A surface that mixes strands, a helix and loops asks a binder to cover greasy side chains while finding partners for the polar and charged groups between them. That was the problem on the crossover junction endodeoxyribonuclease RusA, approached here with a nanobody. The structures were computed rather than measured, so every effect on binding is a prediction.

The target sequence was: MSIITAVLELPWTKPPMSMNDRMHWAQKAKLTKRIRAEAGILACRNRLPTGLDHVTVALVYRPRDRRRRDTDNLMPVLKALCDGLVDHGLVTDDTPQWMTKHMPRLDEPHKGTGGAMWLEVTWEVPEAADERQRPAQPAPAATALDTKDHR

The starting nanobody was: DVQLVESGGGLVHPGGSLRLSCAASGRTFSSYHMGWFRQAPGKDREFVAAILRDGINKYYADSVQGRFTISRDNDKNSVYLQMNSLKPEDTAVYYCAAEKGTVVALYPEFYDYWGRGTQVTVSS

Predicted complex (target, then binder):
Amino acid sequence: MSIITAVLELPWTKPPMSMNDRMHWAQKAKLTKRIRAEAGILACRNRLPTGLDHVTVALVYRPRDRRRRDTDNLMPVLKALCDGLVDHGLVTDDTPQWMTKHMPRLDEPHKGTGGAMWLEVTWEVPEAADERQRPAQPAPAATALDTKDHR
Amino acid sequence: DVQLVESGGGLVHPGGSLRLSCAASGRTFSSYHMGWFRQAPGKDREFVAAILRDGINKYYADSVQGRFTISRDNDKNSVYLQMNSLKPEDTAVYYCAAEKGTVVALYPEFYDYWGRGTQVTVSS
Repeated sequence: MSIITAVLELPWTKPPMSMNDRMHWAQKAKLTKRIRAEAGILACRNRLPTGLDHVTVALVYRPRDRRRRDTDNLMPVLKALCDGLVDHGLVTDDTPQWMTKHMPRLDEPHKGTGGAMWLEVTWEVPEAADERQRPAQPAPAATALDTKDHR
Repeated sequence: DVQLVESGGGLVHPGGSLRLSCAASGRTFSSYHMGWFRQAPGKDREFVAAILRDGINKYYADSVQGRFTISRDNDKNSVYLQMNSLKPEDTAVYYCAAEKGTVVALYPEFYDYWGRGTQVTVSS
């Protein structure tokens, strides 16, 4: 039995949404939808498999400083990301039969770096591995799309 | 693109230590996640350790946790694997690997760049 972990870097240096009163409910709904869609895009780009029997998901945030932060504030982000993984078809649903969601983790800040966020997605495969439970093969390359960021 | 060359392999008795080095050449080493993988004869290539491009986040296979340490030095464009308390089961060719994107660091198919490997043999 082999344990496979995918580490998906998220495009944020701090949570894109948190439990706070600065954002109108309609804005929160729009942002939730964007986070969900982003998870699906990341799953596809990183060739995460589909049709797995069970996965474990952990959202990790490494803040830029040691200010006190409540991990419960990350729950809306985690929920939206998991919905996006389900949209991808990673598992059938986000209920415990299919998905274990760990409480989001705060990692220690590292001086001289900004914040970072990522997902750890973990599943098991037999040692004579079933191809459907490995990350899918790359789609035909979308080549050289964003050259100005790589000057 | 990046080119990778491993070194530091050899023959060691059980309980011994080795330090593997991986020298990278090419553009923007600091943009790459780095990993060590190994392949024993007749077996699939397996994950050993990874260090993300931030130099902070590290992951280890359960079989080496507590015995092996991955590190990187961006000034020397190098990644290291310190291997302590070596066992016969650690005998394999060890490969350095690199990946740039928002990648699955812990699975070989997601690494685009590979070294040629260095042999580690743990034997009486």

Residues are numbered sequentially along each chain, not by an antibody scheme. Each mutant was compared with the parent sequence, meaning the best design at that point.

Engineered into the starting nanobody, the p.Tyr59Phe swap greatly loosened predicted binding. Tyr59, in CDR2, had rested against the target's Val7 and Glu120 and hydrogen-bonded to Trp118 and Glu120. Phenylalanine kept the ring but lacked the hydroxyl, and no reliable complex emerged, suggesting that this polar tip helped locate the binder.

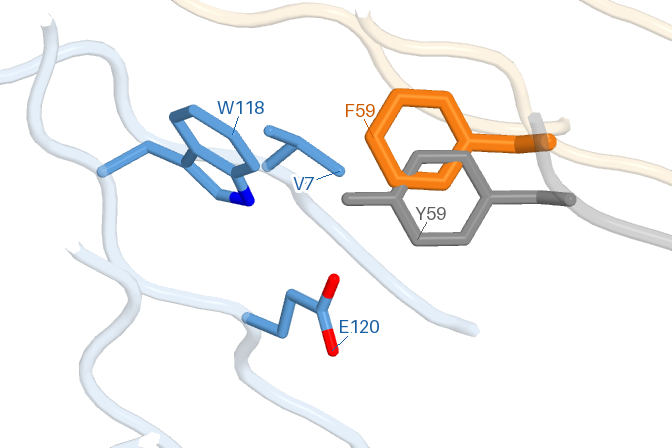
The p.Tyr59Phe swap beside target Val7, Trp118 and Glu120, with the old side chain gray, the new one orange and target residues blue. The close-ups each come from a single predicted structure, whose polar contacts are dashed; the text follows the consensus of the predictions, so the two can differ.

The p.Phe110His mutant brought no predicted gain or loss, and the parent sequence stayed. In CDR3, Phe110 had lain against the target's Asn46 and Arg47, which the smaller histidine only grazed. The binder shifted, bringing its Ile56 against target Arg62 and its Tyr107 against Thr5, perhaps in compensation.

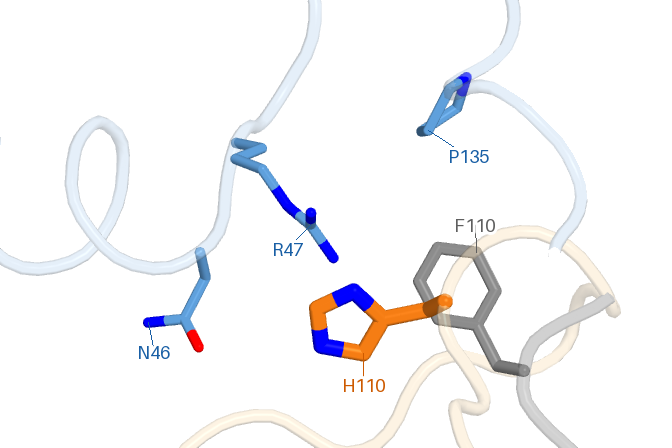
The p.Phe110His swap with target Asn46, Arg47 and Pro135.

The predicted outcome of p.Tyr59Glu for engagement of RusA was a large loss. No dependable binding arrangement was found. Glutamate removed the ring that had covered target Val7 and would have put a negative charge near Glu120, so polarity alone seemed no substitute for tyrosine.

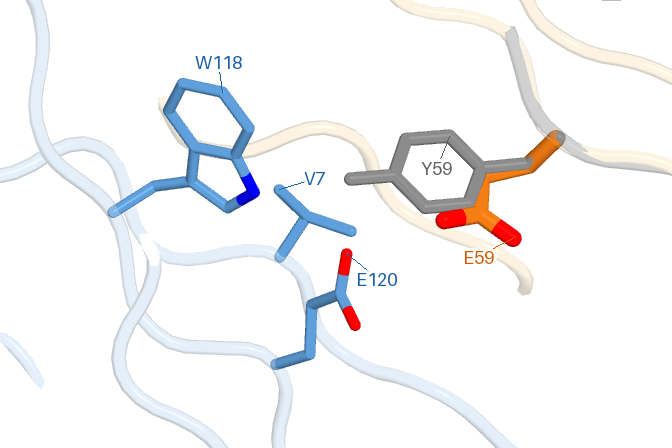
The p.Tyr59Glu swap, overlaid on the parent's pose, with target Val7, Trp118 and Glu120.

The modelled interface after p.Tyr107Phe was plausibly less stable. This CDR3 tyrosine had touched the target's Ile4, Arg134 and Pro135 and hydrogen-bonded to Arg134. The mutant could not be placed with confidence, hinting that a polar group was useful here, at least in this parent sequence.

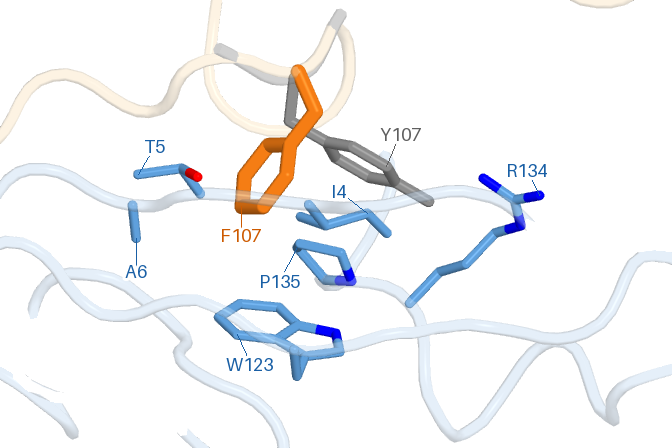
The p.Tyr107Phe swap with target Ile4, Arg134 and Pro135.

For p.Thr102Arg, the computed verdict was beneficial, and this mutant became the parent sequence. Thr102, in CDR3, had hydrogen-bonded to target Asn46. Arginine kept a backbone-mediated bond to Asn46, leaned on Pro11 and Leu42, and paired its backbone with that of Glu9. The pose shifted, and binder Ile56 met target Arg62. Arginine's long hydrocarbon stem probably helped by covering nonpolar surface beyond threonine's reach.

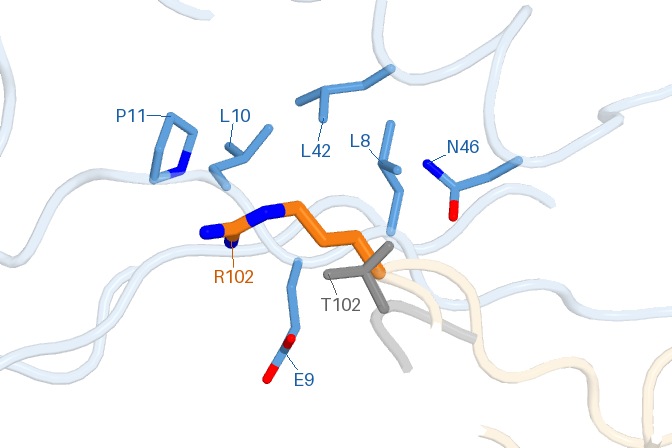
The p.Thr102Arg swap with target Glu9, Pro11, Leu42 and Asn46.

Introduced into this new parent sequence, p.Tyr59Gly sharply weakened predicted binding. Glycine left no side chain to cover target Val7 or bond with Trp118 and Glu120, and the complex was no longer well defined.

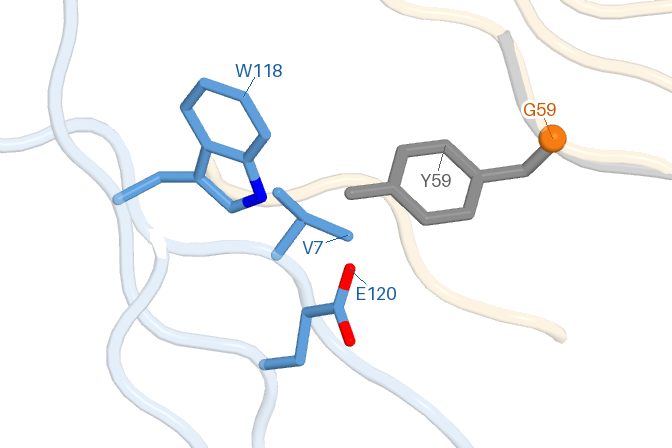
The p.Tyr59Gly swap, overlaid on the parent's pose, with target Val7, Trp118 and Glu120.

The mutant combining p.Tyr59Gly, p.Gly101Leu and p.Tyr107Leu was dropped, with far worse predicted binding. In the parent sequence, Gly101 of CDR3 had only brushed target Glu9 and Asn46, while Tyr107 now touched Ile4 and Pro135. No credible complex formed. Removing Tyr59 had been very costly on its own, so little could be learned about either leucine.

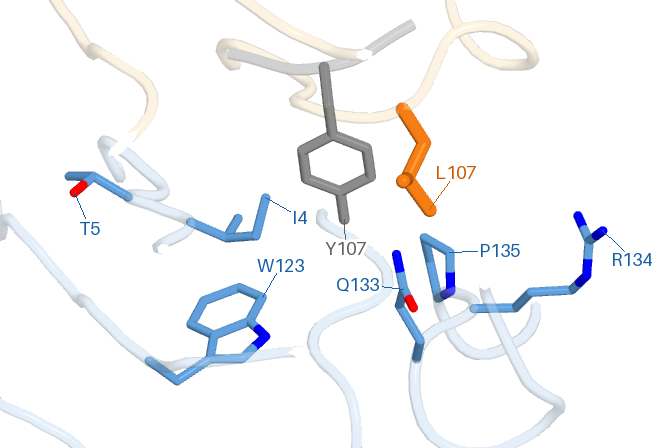
The p.Tyr107Leu swap with target Ile4, Arg134 and Pro135.

The outcome of p.Tyr59Phe, now alongside Arg102, was again a large predicted loss. The binder's position was once more uncertain. The added CDR3 contacts apparently could not replace tyrosine's hydrogen bonding to target Trp118 and Glu120.

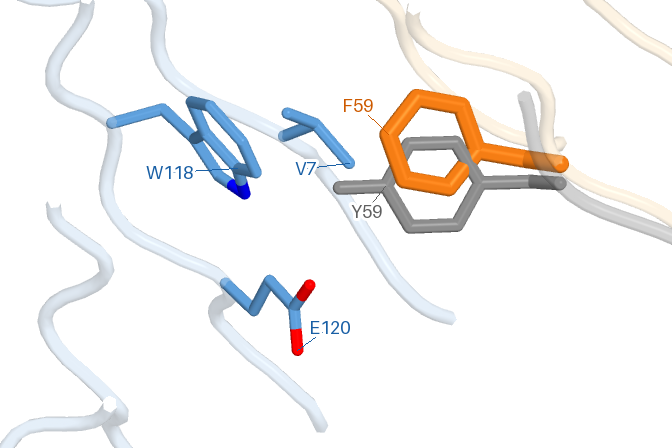
The p.Tyr59Phe swap with target Val7, Trp118 and Glu120.

After p.Asn57Tyr, the modelled interface was plausibly less stable. Asn57, in CDR2, had sat against target Trp118. Tyrosine kept that contact and also touched and hydrogen-bonded to target Asp107. However, the binder moved, separating its His33 from target Glu9 and breaking the backbone-mediated bond between its Val103 and Asn46. The local gain seemed to cost more elsewhere.

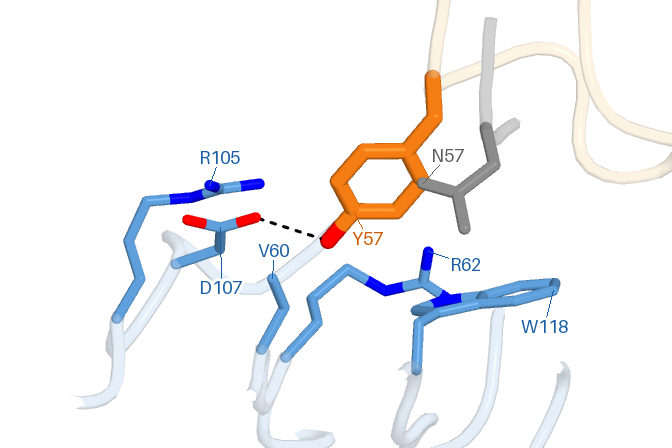
The p.Asn57Tyr swap with target Arg62, Asp107 and Trp118.

The computed verdict on p.Val104His was strongly detrimental. Val104, in CDR3, had nestled against target Val7, their backbones hydrogen-bonded as between neighboring strands. Histidine gave no trustworthy placement. Valine's compact, branched side chain favors strand geometry, which a larger, polar ring may have disturbed.

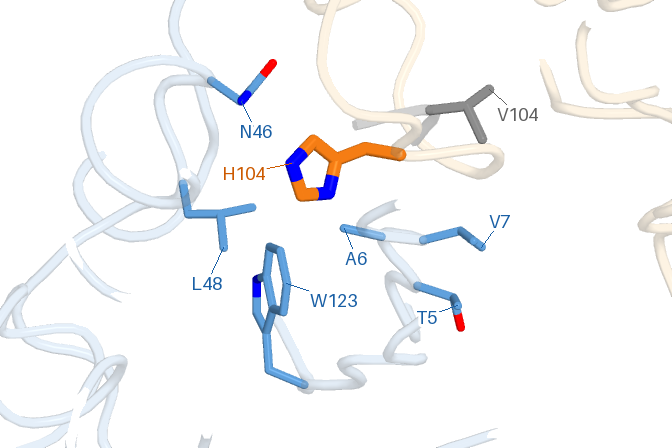
The p.Val104His swap, overlaid on the parent's pose, with target Thr5, Ala6 and Val7.

Engineered into the parent sequence, p.Tyr113Phe preserved predicted binding and was not carried forward. Neither residue at this CDR3 position made lasting contact with RusA. Binder Glu109 lost touch with target Gln137 and Pro138, at no evident cost.

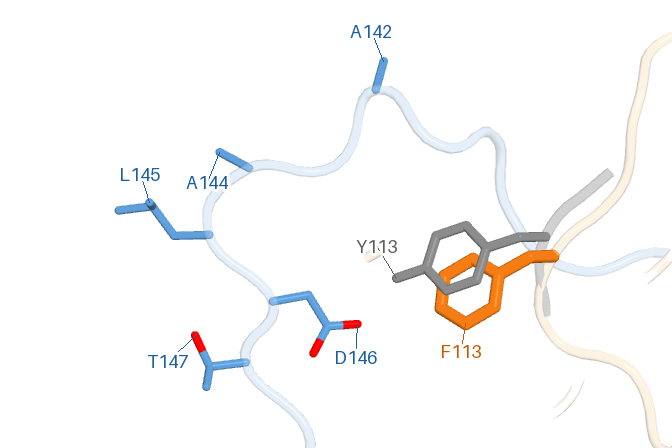
The p.Tyr113Phe swap with target Ala144, Leu145 and Asp146.

The mutant carrying p.Asp54Lys, p.Glu109Phe and p.Tyr113Leu was dropped, as it was expected to bind far worse. Asp54, in CDR2, had formed a salt bridge with target Arg62, Glu109 had touched Gln137 and Pro138, and Tyr113 had made no persistent contact. No convincing complex remained. Placing lysine opposite arginine was a likely culprit, although no swap was tested alone.

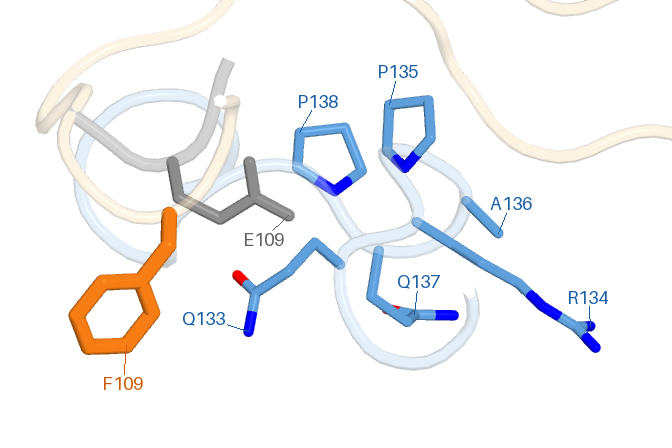
The p.Glu109Phe swap with target Arg134, Gln137 and Pro138.

The predicted outcome of p.Leu106Phe was an improvement, making it the new parent sequence. Leu106, in CDR3, had touched target Thr5 and paired with its backbone. Phenylalanine retained both interactions and reached Val7, so its broader face probably covered the strand better. As the pose adjusted, binder Ala105 met target Ala6, while Val103 lost its bond to Asn46 and Glu109 left Pro138.

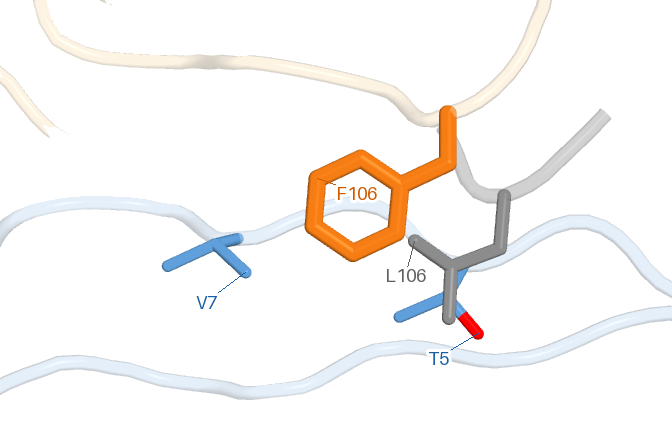
The p.Leu106Phe swap with target Thr5 and Val7.

The modelled interface after p.Ala105Ile was plausibly more stable, and the swap was carried forward. Alanine at this CDR3 position had reached only target Ala6, whereas isoleucine also met Leu48 and Trp123. It likely filled a hydrophobic space that a methyl group had left open.

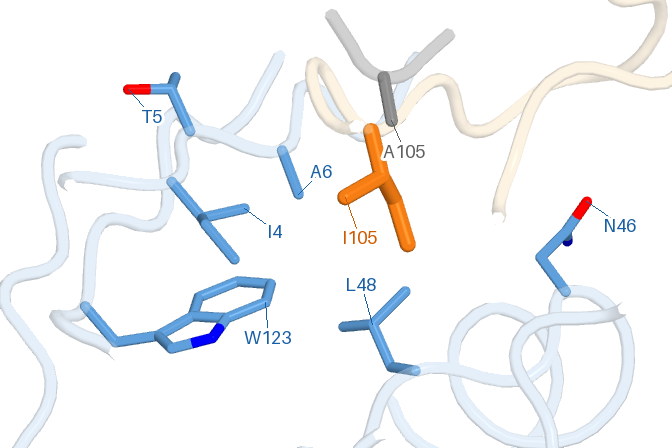
The p.Ala105Ile swap with target Ala6, Leu48 and Trp123.

For p.Phe106Tyr, the computed verdict was strongly detrimental. Phe106 had covered target Thr5 and Val7 while pairing with the Thr5 backbone, but the tyrosine mutant found no secure position. Its hydroxyl may have lacked room or a partner, although the contacts did not establish why the cost was so large.

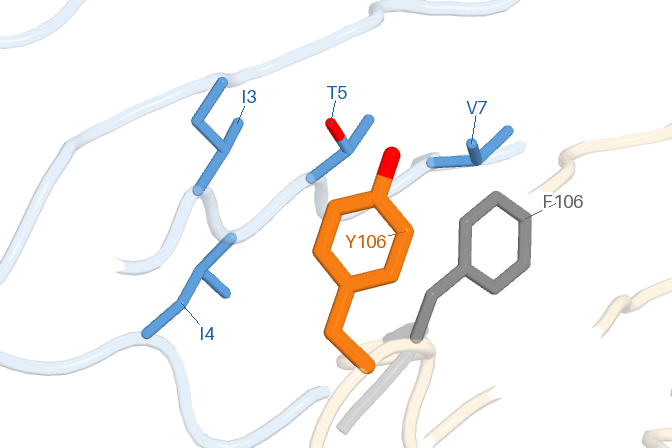
The p.Phe106Tyr swap with target Thr5 and Val7.

Engineered together into CDR3, p.Gly101Arg, p.Tyr107Asp and p.Tyr111Met tightened predicted binding, and all entered the parent sequence. Gly101 had only skimmed target Glu9, whereas arginine lay against Asn46 and Arg47, despite the nearby like charge of Arg47. Asp107 kept tyrosine's contact with Ile4, and Met111 grazed Arg47 where tyrosine had made no steady contact. Binder His33 regained target Glu9, while Ile56 and Asn57 lost their interactions with Arg62. No single swap could be credited, but an aromatic ring at binder position 107 was evidently dispensable in this combination.

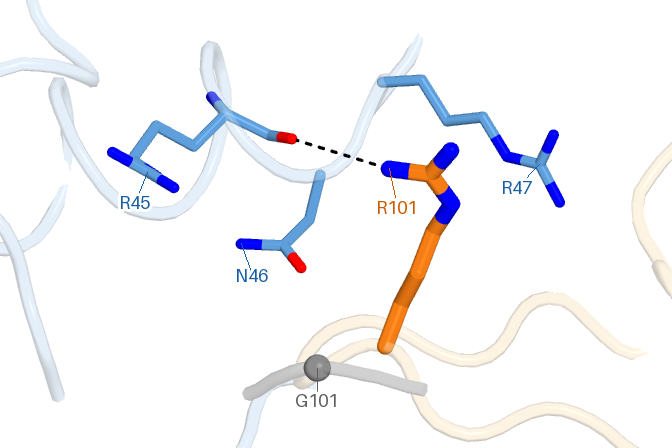
The p.Gly101Arg swap with target Arg45, Asn46 and Arg47.

The mutant with p.Arg101Gly, p.Arg102Asn and p.Val104Arg was dropped for much poorer predicted binding. Arg101 had lain against target Asn46 and Arg47, Arg102 had engaged Glu9, Leu42 and Asn46, and Val104 had paired with the Val7 backbone. The mutant could not be reliably positioned. Earlier parents had managed with Gly101, which pointed toward the other swaps without separating them.

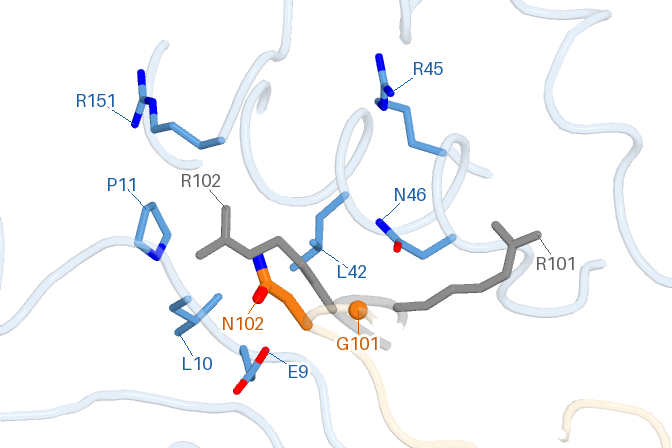
The p.Arg102Asn and p.Arg101Gly swaps, overlaid on the parent's pose, with target Glu9, Leu42 and Asn46.

The predicted outcome of p.Ile56Trp was essentially no change, so the parent sequence stood. Ile56, in CDR2, had touched the target's His110 and Thr113, while tryptophan touched only His110. Extra bulk against this loop seemed tolerated but unrewarded.

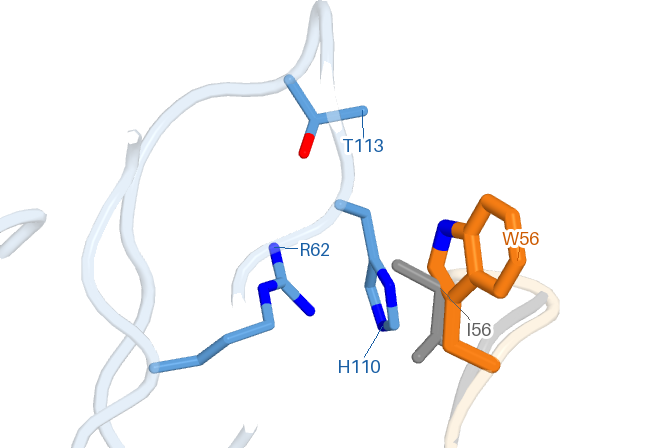
The p.Ile56Trp swap with target Arg62, His110 and Thr113.

The best design overall carried p.Gly101Arg, p.Thr102Arg, p.Ala105Ile, p.Leu106Phe, p.Tyr107Asp and p.Tyr111Met, all in CDR3. It had a confidently modelled interface and was predicted to bind far better than the starting nanobody.

Its sequence was: DVQLVESGGGLVHPGGSLRLSCAASGRTFSSYHMGWFRQAPGKDREFVAAILRDGINKYYADSVQGRFTISRDNDKNSVYLQMNSLKPEDTAVYYCAAEKRRVVIFDPEFMDYWGRGTQVTVSS

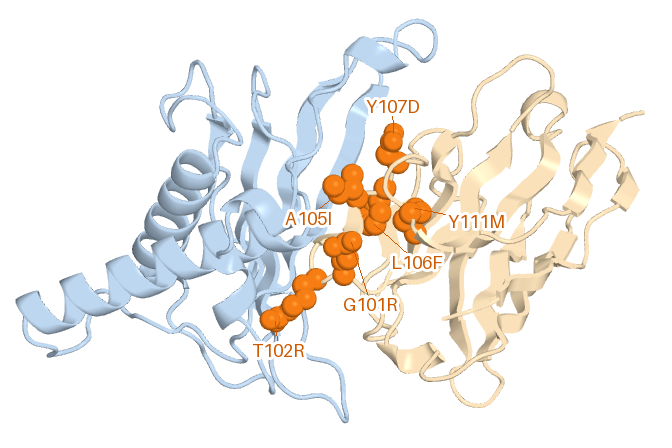
The whole final complex, with the target pale blue, the binder pale orange and side chains that differ from the start as orange spheres.

Taken together, the predictions favored a CDR3 running along the target's first strand, with binder positions 102, 104 and 106 pairing backbones with Glu9, Val7 and Thr5. The preferred side chains were a long arginine at 102 reaching target Leu42, a compact valine at 104, a hydrophobic isoleucine at 105 against Trp123, and phenylalanine at 106 over Thr5 and Val7. In CDR2, they favored tyrosine at 59, with its hydroxyl available to target Trp118 and Glu120.

Complementary charges surrounded this core, although none was tested alone. Binder Arg53 paired with target Glu9, Asp54 with Arg62, Glu109 with Arg134, and Glu99 and Asp112 with Arg47. Binder positions 56, 110 and 113 tolerated the single swaps tried. The predictions argued against replacing Tyr59, putting tyrosine at 57 or 106, placing histidine at 104, exchanging Tyr107 for phenylalanine and, less certainly, reversing the charge at 54.